A nanobody against the ribonuclease P protein component

This site on the ribonuclease P protein component from Pseudomonadota mixes lysines and arginines with hydrophobic side chains and exposed backbone. A binder has to cover the greasy parts without stranding charges or hydrogen-bonding groups away from water. All structures and outcomes described here were computed rather than measured, and real binding may differ.

Target sequence: MSAEDFGFPDLYRLRTPAEYKNVFSNPVKSTDRYFTVLAINSPLPHPRLGLAIAKKAIKKAVARNRIKRTVRESFRLQKQQIVNIDIVVLARGDAANADVQILRKSLERHWLKLVDRCDSCS

Starting nanobody sequence: QVQLQESGGGLVQPGGSLRLSCAASGGIDRDALVSWVRQAPGEGREWVSSILSEFGLTFYADSVKGRFTIARDNVKNTLYLLMDSLKSDDTAVYYCAKHEDDPNGDESQHWGQGTQVTVSS

This is the structural model for those sequences.
């Protein structure tokens, strides 16, 4: 039975402008060539993911969608290591043409760094 | 070490306007996340606004939305907060804070000394 799979996307997503705004109020930040990633303590007993893959940064829709899928998959696979933080991922221009394995390794480093450095994440 | 400096505070009447500035030696880079935070006497800190210029993103607390504008001065590489339609509830010390990429311990953001804004009739 896949009841957990059915509920996972919505449960683990930042959905409202207010939820996104809250992450920007007092985040920890991790930046590399491909991503800027922001995190704040989650008000919920589980992590949540938000994406901000702007057309201004990544012009082609196919590239934006590929990046979105890559980020979501990386989050899903690592969620047991990503405790109780709300995360926003912003894609930088160099992410548009990067190989997916390079993006995955970049994201893995970001997840571990943010968990380690978030004062409220324990 | 980067030190932030706030300026532009003062005494104004309700409905008045002020422009606060946030600067650092060497300027504030476009990839920096910078926030304005305020603290009234005897109160905790209240987030006011944030900017991340690289991505064209600005955010505002509901209490100031529509009245305050955060922006970058691209010539001086400073940030500012335009405050219009000021109310007595806006009376506070205003701080800007830059969020660091590698925060360990208590240095995830650095505050300046603050600038006093007093709104009184």
């Amino acid at each position: 039975m896949s009841a957990e799979d059915f509920g996972f996307p919505d449960l683990y997503r930042l959905r409202t402008p207010a939820e996104y705004k809250n992450v920007f109020s007092n985040p920890v930040k991790s930046t590399d060539r491909y991503f800027t990633v922001l995190a704040i303590n989650s008000p919920l007993p589980h992590p949540r993911l938000g994406l901000a893959i702007a057309k201004k940064a990544i012009k082609k829709a196919v590239a934006r969608n590929r990046i979105k899928r890559t980020v979501r998959e990386s989050f899903r696979l690592q969620k047991q290591q990503i405790v109780n933080i709300d995360i926003v991922v912003l894609a930088r221009g160099d992410a548009a043409n990067a190989d997916v394995q390079i993006l995955r390794k970049s994201l893995e480093r970001h997840w571990l760094k943010l968990v380690d450095r978030c004062d409220s994440c324990s | 070490q980067v030190q932030l400096q706030e300026s532009g505070g003062g005494l104004v009447q309700p409905g008045g306007s002020l422009r606060l500035s946030c600067a650092a030696s060497g300027g504030i880079d476009r990839d920096a996340l910078v926030s304005w935070v305020r603290q009234a006497p005897g109160e905790g800190r209240e987030w006011v606004s944030s900017i991340l210029s690289e991505f064209g993103l600005t955010f505002y607390a509901d209490s100031v939305k529509g009245r305050f504008t955060i922006a970058r001065d691209n010539v001086k590489n400073t940030l500012y907060l335009l405050m219009d339609s000021l109310k007595s509830d806006d009376t506070a010390v205003y701080y800007c804070a830059k969020h660091e990429d590698d925060p360990n311990g208590d240095e995830s953001q650095h505050w300046g000394q603050g600038t006093q804004v007093t709104v009184s009739s």

Numbering is sequential along each chain, with no antibody scheme. Initially, the nanobody's CDR2 loop covered target F24 and L90, while CDR3 ran along target N26 to K29 and reached R117. Each variant was built on the baseline, meaning the best design so far.

Predicted binding by the F55D, F59V variant fell far behind that of the baseline. In CDR2, F55 had rested against target T36, L90, A91 and R92, and F59 against target K21 and F24. The variant could not be placed reliably. Losing aromatic surface was a plausible cause, though neither substitution could be blamed individually.

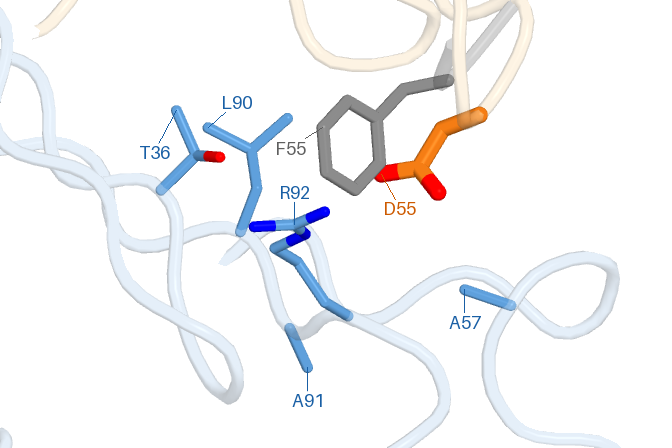
F55D is shown with the old side chain gray, the new one orange and target T36, A57, L90, A91 and R92 blue. Here and below, any dashes link polar atoms that lie close in one sampled model; the text follows the consensus of the predictions, so the two can differ.

The computed consequence of D101F was greatly weakened binding. This CDR3 aspartate had formed a salt bridge with target K29. Phenylalanine put a bulky, uncharged ring beside that basic surface, probably a poor match, and no dependable complex emerged.

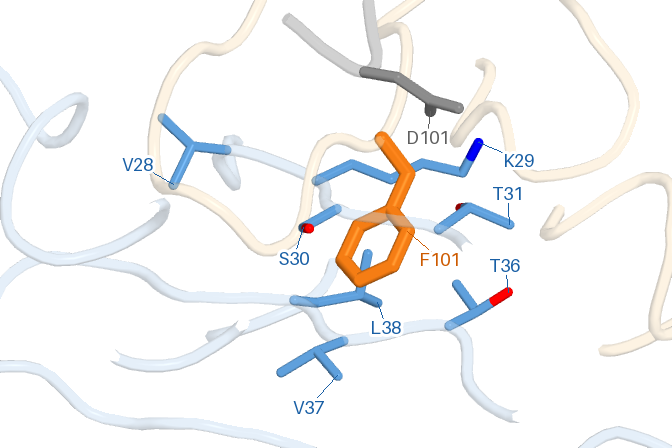
D101F is laid onto the earlier design's pose, near target K29, S30 and T31.

In the L57T, D101Y variant, the binder's modelled hold on the target was much weaker. CDR2 residue L57 had touched target F24, so the pair trimmed a hydrophobic side chain while removing the charge facing target K29. The new arrangement was too uncertain to interpret.

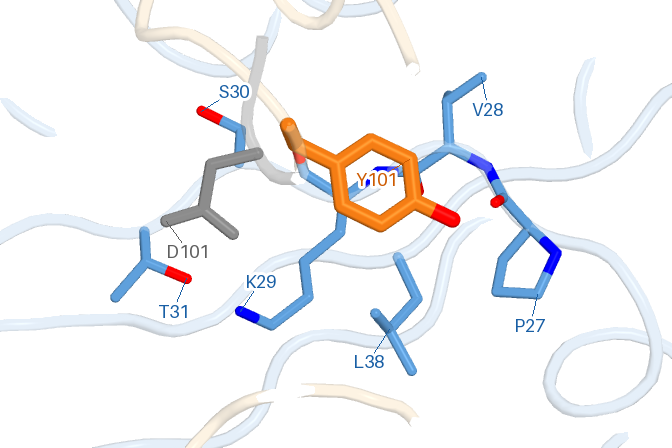
D101Y is overlaid on the earlier design's pose, beside target V28, K29 and T31.

The outcome of D101W was a large predicted loss of binding. Tryptophan can donate a hydrogen bond, but it cannot replace a carboxylate's attraction to target K29, and it needs far more room. Either difference might explain why the nanobody found no convincing position.

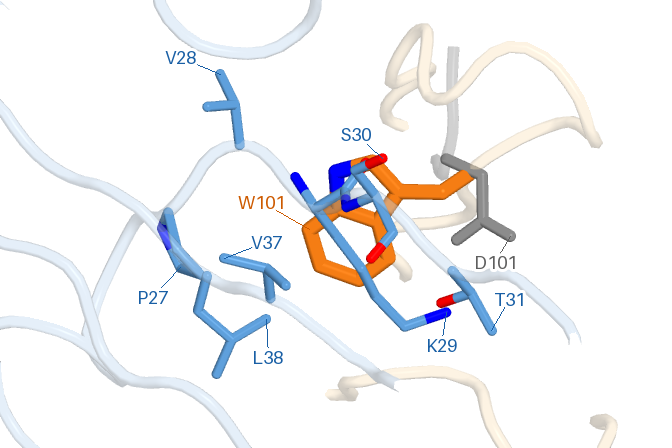
D101W is superimposed on the earlier design's pose, near target K29, T31 and L38.

Binding by the variant with D101Y alone was predicted to trail the baseline badly, again without a trustworthy geometry. Tyrosine was thus damaging even with binder L57 intact. Its hydroxyl apparently did not make an aromatic ring an adequate substitute for the small acid opposite target K29.

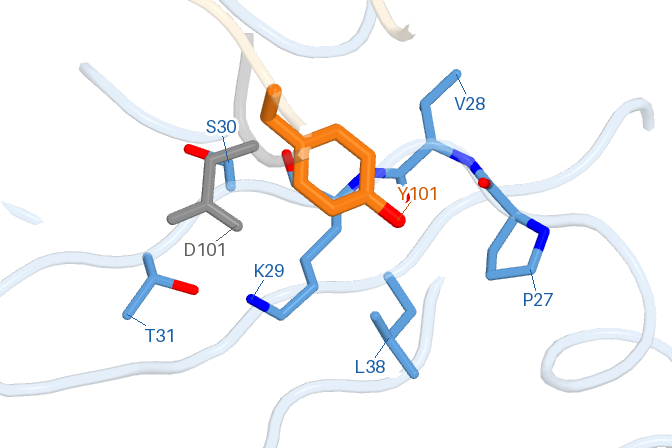
D101Y alone is laid onto the earlier design's pose, with target P27 through T31 and L38.

Together, D101E and Q109L sharply weakened computed binding. Glutamate kept the charge that had paired with target K29 but extended it by a methylene, while leucine removed the CDR3 amide that had hydrogen-bonded to target N26. No reliable structure resulted. Keeping the charge was insufficient in this pair, but either substitution could have been responsible.

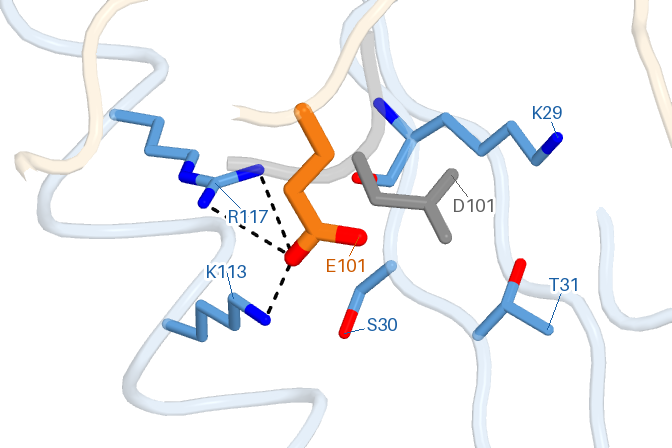
D101E is shown with target K29, T31, K113 and R117.

With H99F, the binder's expected hold was far weaker. Histidine at this CDR3 position had leaned on target N26 and P27 and hydrogen-bonded to the P27 backbone. The larger, rigid phenyl ring may have fitted poorly there, although the variant's placement was too doubtful to confirm that.

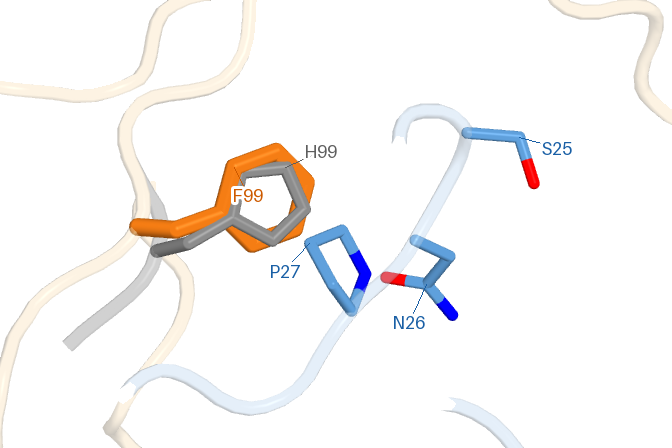
H99F is shown beside target S25, N26 and P27.

Combining H99L and N104W brought a large loss of predicted binding and left the complex poorly defined. These CDR3 substitutions removed side chains that had hydrogen-bonded to the target's P27 backbone and R117, respectively. Their effects could not be separated from this variant alone.

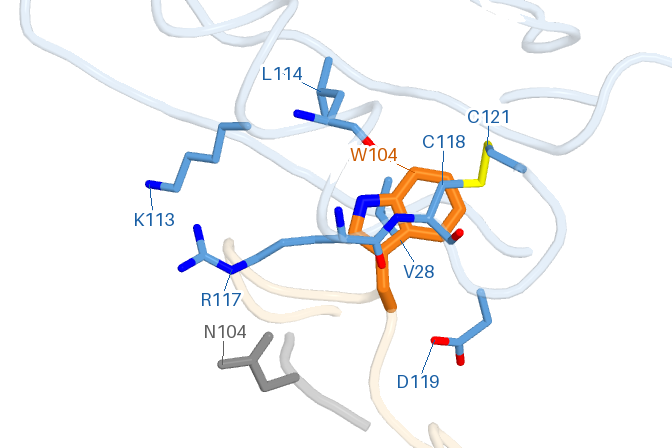
N104W is overlaid on the earlier design's pose, near target V28, K113 and R117.

Modelled binding by the F55M variant lagged far behind the baseline, with no clear docking arrangement. Methionine is hydrophobic but flexible and narrow. The patch formed by target T36, L90, A91 and R92 therefore seemed to favor the broad, flat face of phenylalanine over greasiness alone.

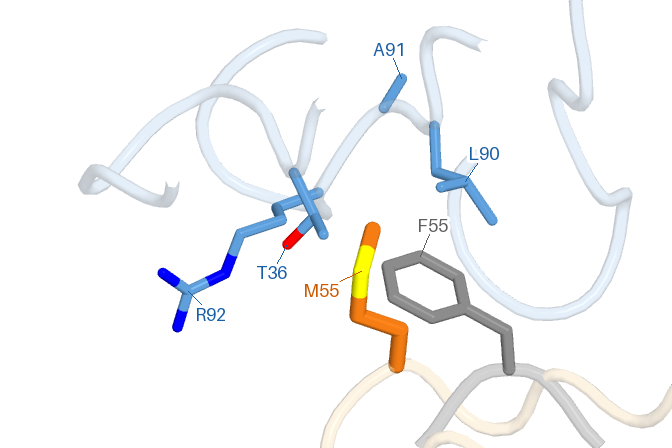
F55M is shown against target T36, L90, A91 and R92.

The predicted consequence of H99L alone was strengthened binding, and this variant became the baseline. Leucine gave up histidine's hydrogen bond to the target P27 backbone and nestled against P27 and K29, whose ring and aliphatic stem offer nonpolar surface. Elsewhere, binder D101 exchanged its salt bridge to target K29 for one to R117 and gained a hydrogen bond to the target T31 backbone. The backbone of binder G105 also bonded to R117, while binder Q109 lost its bond to target N26. The benefit may have come partly from this wider rearrangement. In hindsight, N104W was the likely liability in the earlier pair.

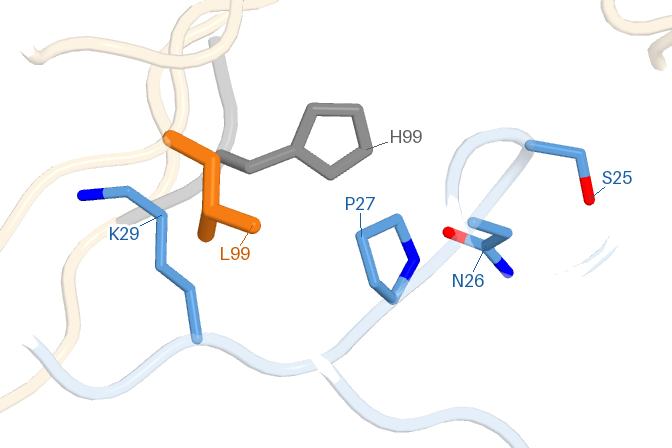
H99L is shown with target S25, N26, P27 and K29.

In the L33F, L99K variant, the computed hold was essentially unchanged, so the baseline stayed. In CDR1, L33 had touched target P27, and phenylalanine extended that contact to F24 and K29. Lysine replaced leucine's packing with hydrogen bonds to target N26 and the P27 backbone, while binder D31 lost its backbone bond to target K29. Gains and losses may have cancelled.

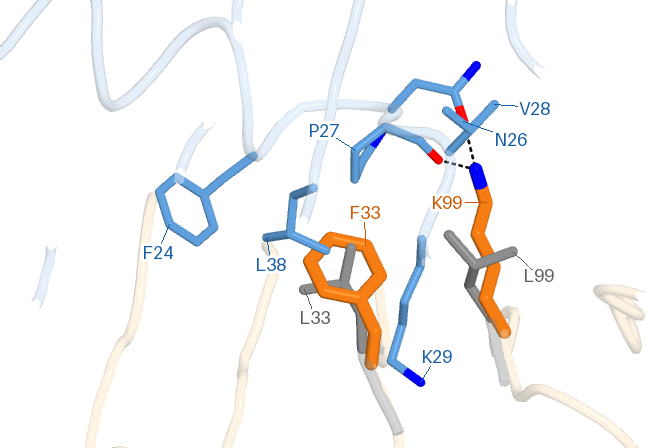
L33F and L99K are shown near target F24, N26, P27 and K29.

The outcome of L99K alone was no real change in predicted binding, and leucine was retained. Lysine again bonded to target N26 and the P27 backbone, and binder E107 gained contact with target K29. Its long stem and polar tip apparently offered a fair exchange for leucine's packing.

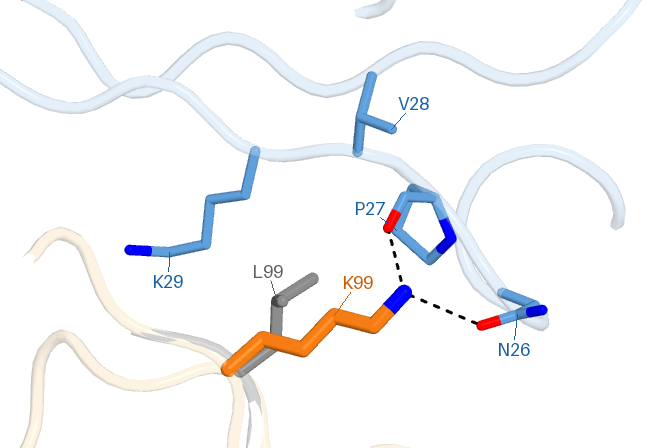
L99K is shown alongside target N26 through K29.

Expected binding by the L33F, E100G variant resembled that of the baseline, and neither substitution was kept. The ring reached beyond target P27 to F24 and L38. CDR3 residue E100 had only grazed target K29, and glycine made no lasting contact. However, binder D101 and G105 lost their links to target R117, and D101 its bond to the target T31 backbone. A looser loop may have offset the added packing.

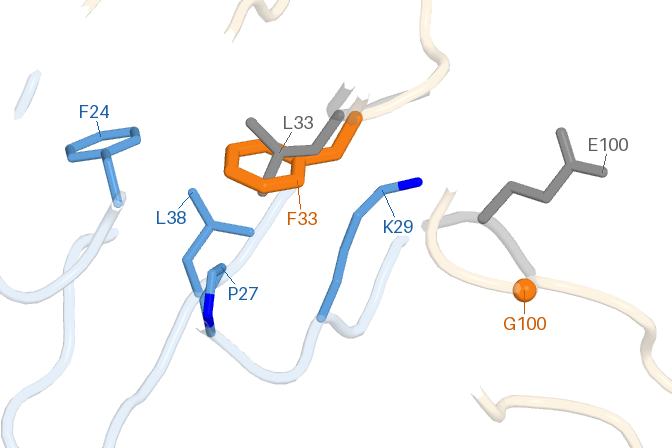
L33F and E100G are shown with target F24, P27, K29 and L38.

Together, D31T and E107Q greatly strengthened predicted binding, and both entered the baseline. CDR1 position 31 kept its backbone hydrogen bond to target K29. In CDR3, glutamine lay against target V28 and R117 and bonded to the K29 backbone, just as glutamate had. Binder L57 lost contact with target F24. These contacts did not explain the gain. Neutral side chains may have been cheaper to withdraw from water than acids without salt bridges, but neither substitution was tested alone.

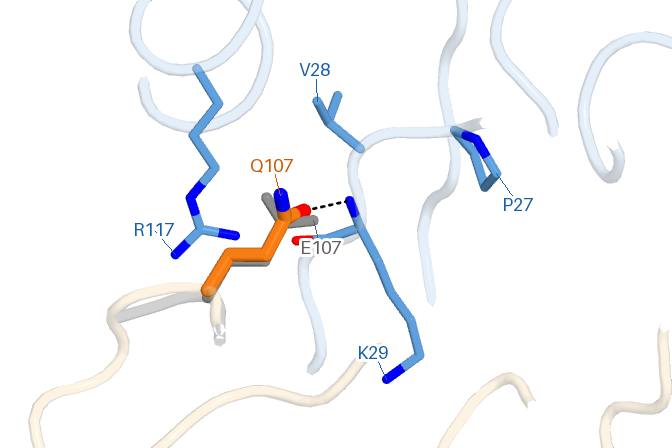
E107Q is shown beside target P27, V28, K29 and R117.

With L52Y and L99D, the binder's modelled hold was much weaker, and its orientation was unresolved. CDR2 residue L52 had lightly brushed target F24, K29, T36, L38 and L90, where tyrosine may have lacked room. Aspartate introduced a short, charged side chain where leucine had covered target P27 and K29. Either could have disrupted the fit.

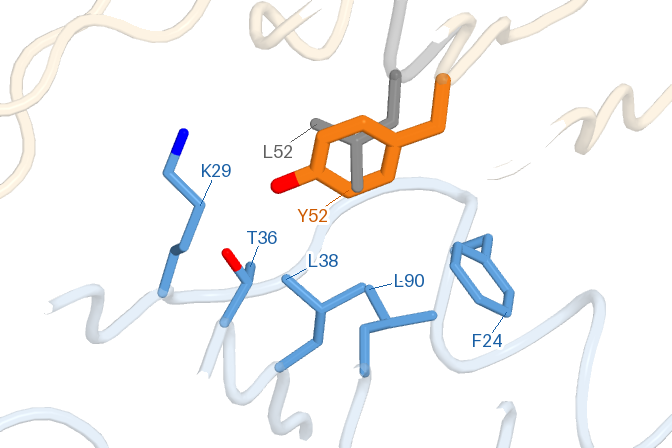
L52Y is shown among target F24, K29, T36, L38 and L90.

The outcome of F59I with Q107D was a large loss of computed binding. Isoleucine still touched target K21 and F24, and binder L52 and L57 gained contact with target L90 and F24, respectively. Aspartate kept the bond to the target K29 backbone, shifted its packing from V28 to K29 and formed a salt bridge with R117, while binder D101 lost its own bridge to that arginine. The acids may have competed, or the missing ring at position 59 may have mattered.

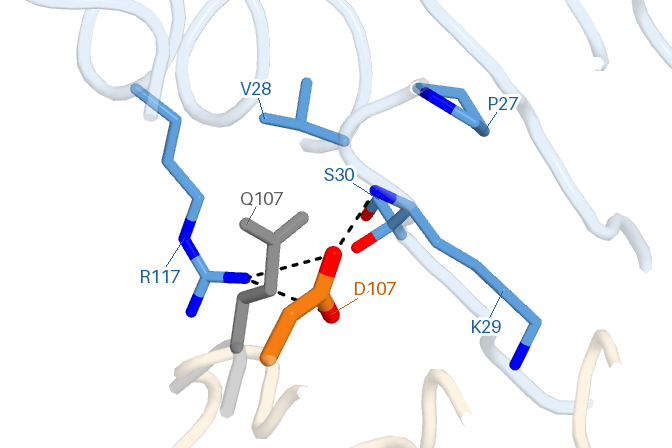
Q107D is shown with target V28, K29, S30 and R117.

Predicted binding by the L99Q variant fell far short of the baseline. Glutamine hydrogen-bonded to the target P27 backbone but lost leucine's packing against P27 and K29, while binder D101 gained contact with target S30. Polarity alone could not explain this, since lysine had been tolerated in the previous baseline. Perhaps glutamine, lacking lysine's bond to target N26, recovered too little for the packing it surrendered.

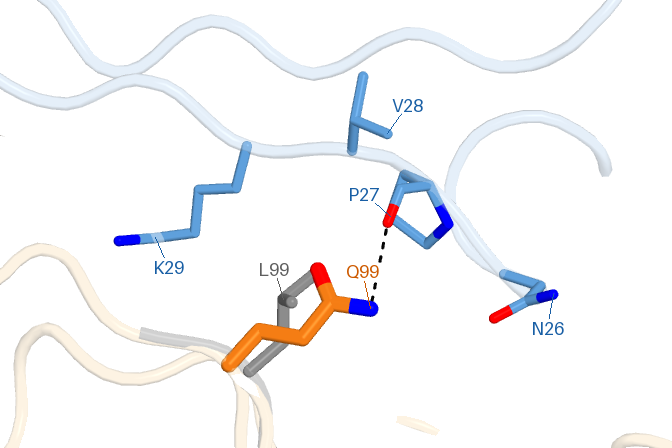
L99Q is shown next to target N26, P27, V28 and K29.

The best design overall carried D31T, H99L and E107Q. It was predicted to bind far better than the starting nanobody, through a confidently modelled interface.

Final nanobody sequence: QVQLQESGGGLVQPGGSLRLSCAASGGIDRTALVSWVRQAPGEGREWVSSILSEFGLTFYADSVKGRFTIARDNVKNTLYLLMDSLKSDDTAVYYCAKLEDDPNGDQSQHWGQGTQVTVSS

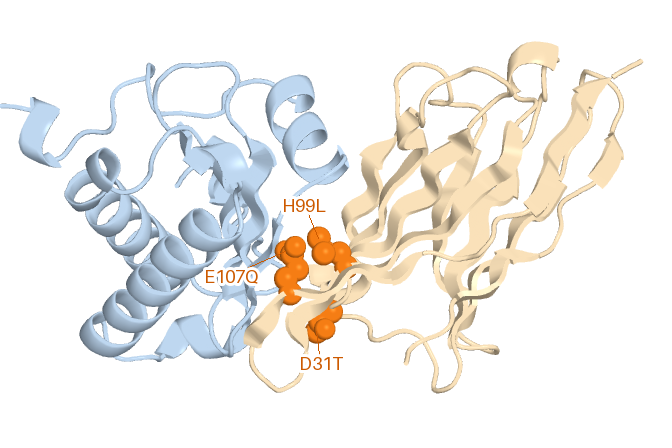
The final complex is shown with the target pale blue, the binder pale orange and the side chains changed by D31T, H99L and E107Q as orange spheres.

The predictions favored a binder with an aromatic F55 over target T36, L90, A91 and R92, supported by F59 and W47 around target K21, F24 and S25. Binder E54 and D62 supplied salt bridges to target R92 and K21, although they, like W47, were never varied. In CDR3, the preference was for leucine at 99 against target P27 and K29, with lysine a comparable alternative, and a small acid at 101 reaching target R117 and the T31 backbone. Neutral threonine at binder position 31 and glutamine at 107 were favored as a pair, so this basic surface did not reward acids everywhere.

The predictions argued against aromatic rings at 101, phenylalanine or glutamine at 99, and methionine at 55. Bulky rings at 52 and 104, aspartate at 99 and 107, and smaller side chains at 59 were also suspect, though each appeared only alongside another substitution.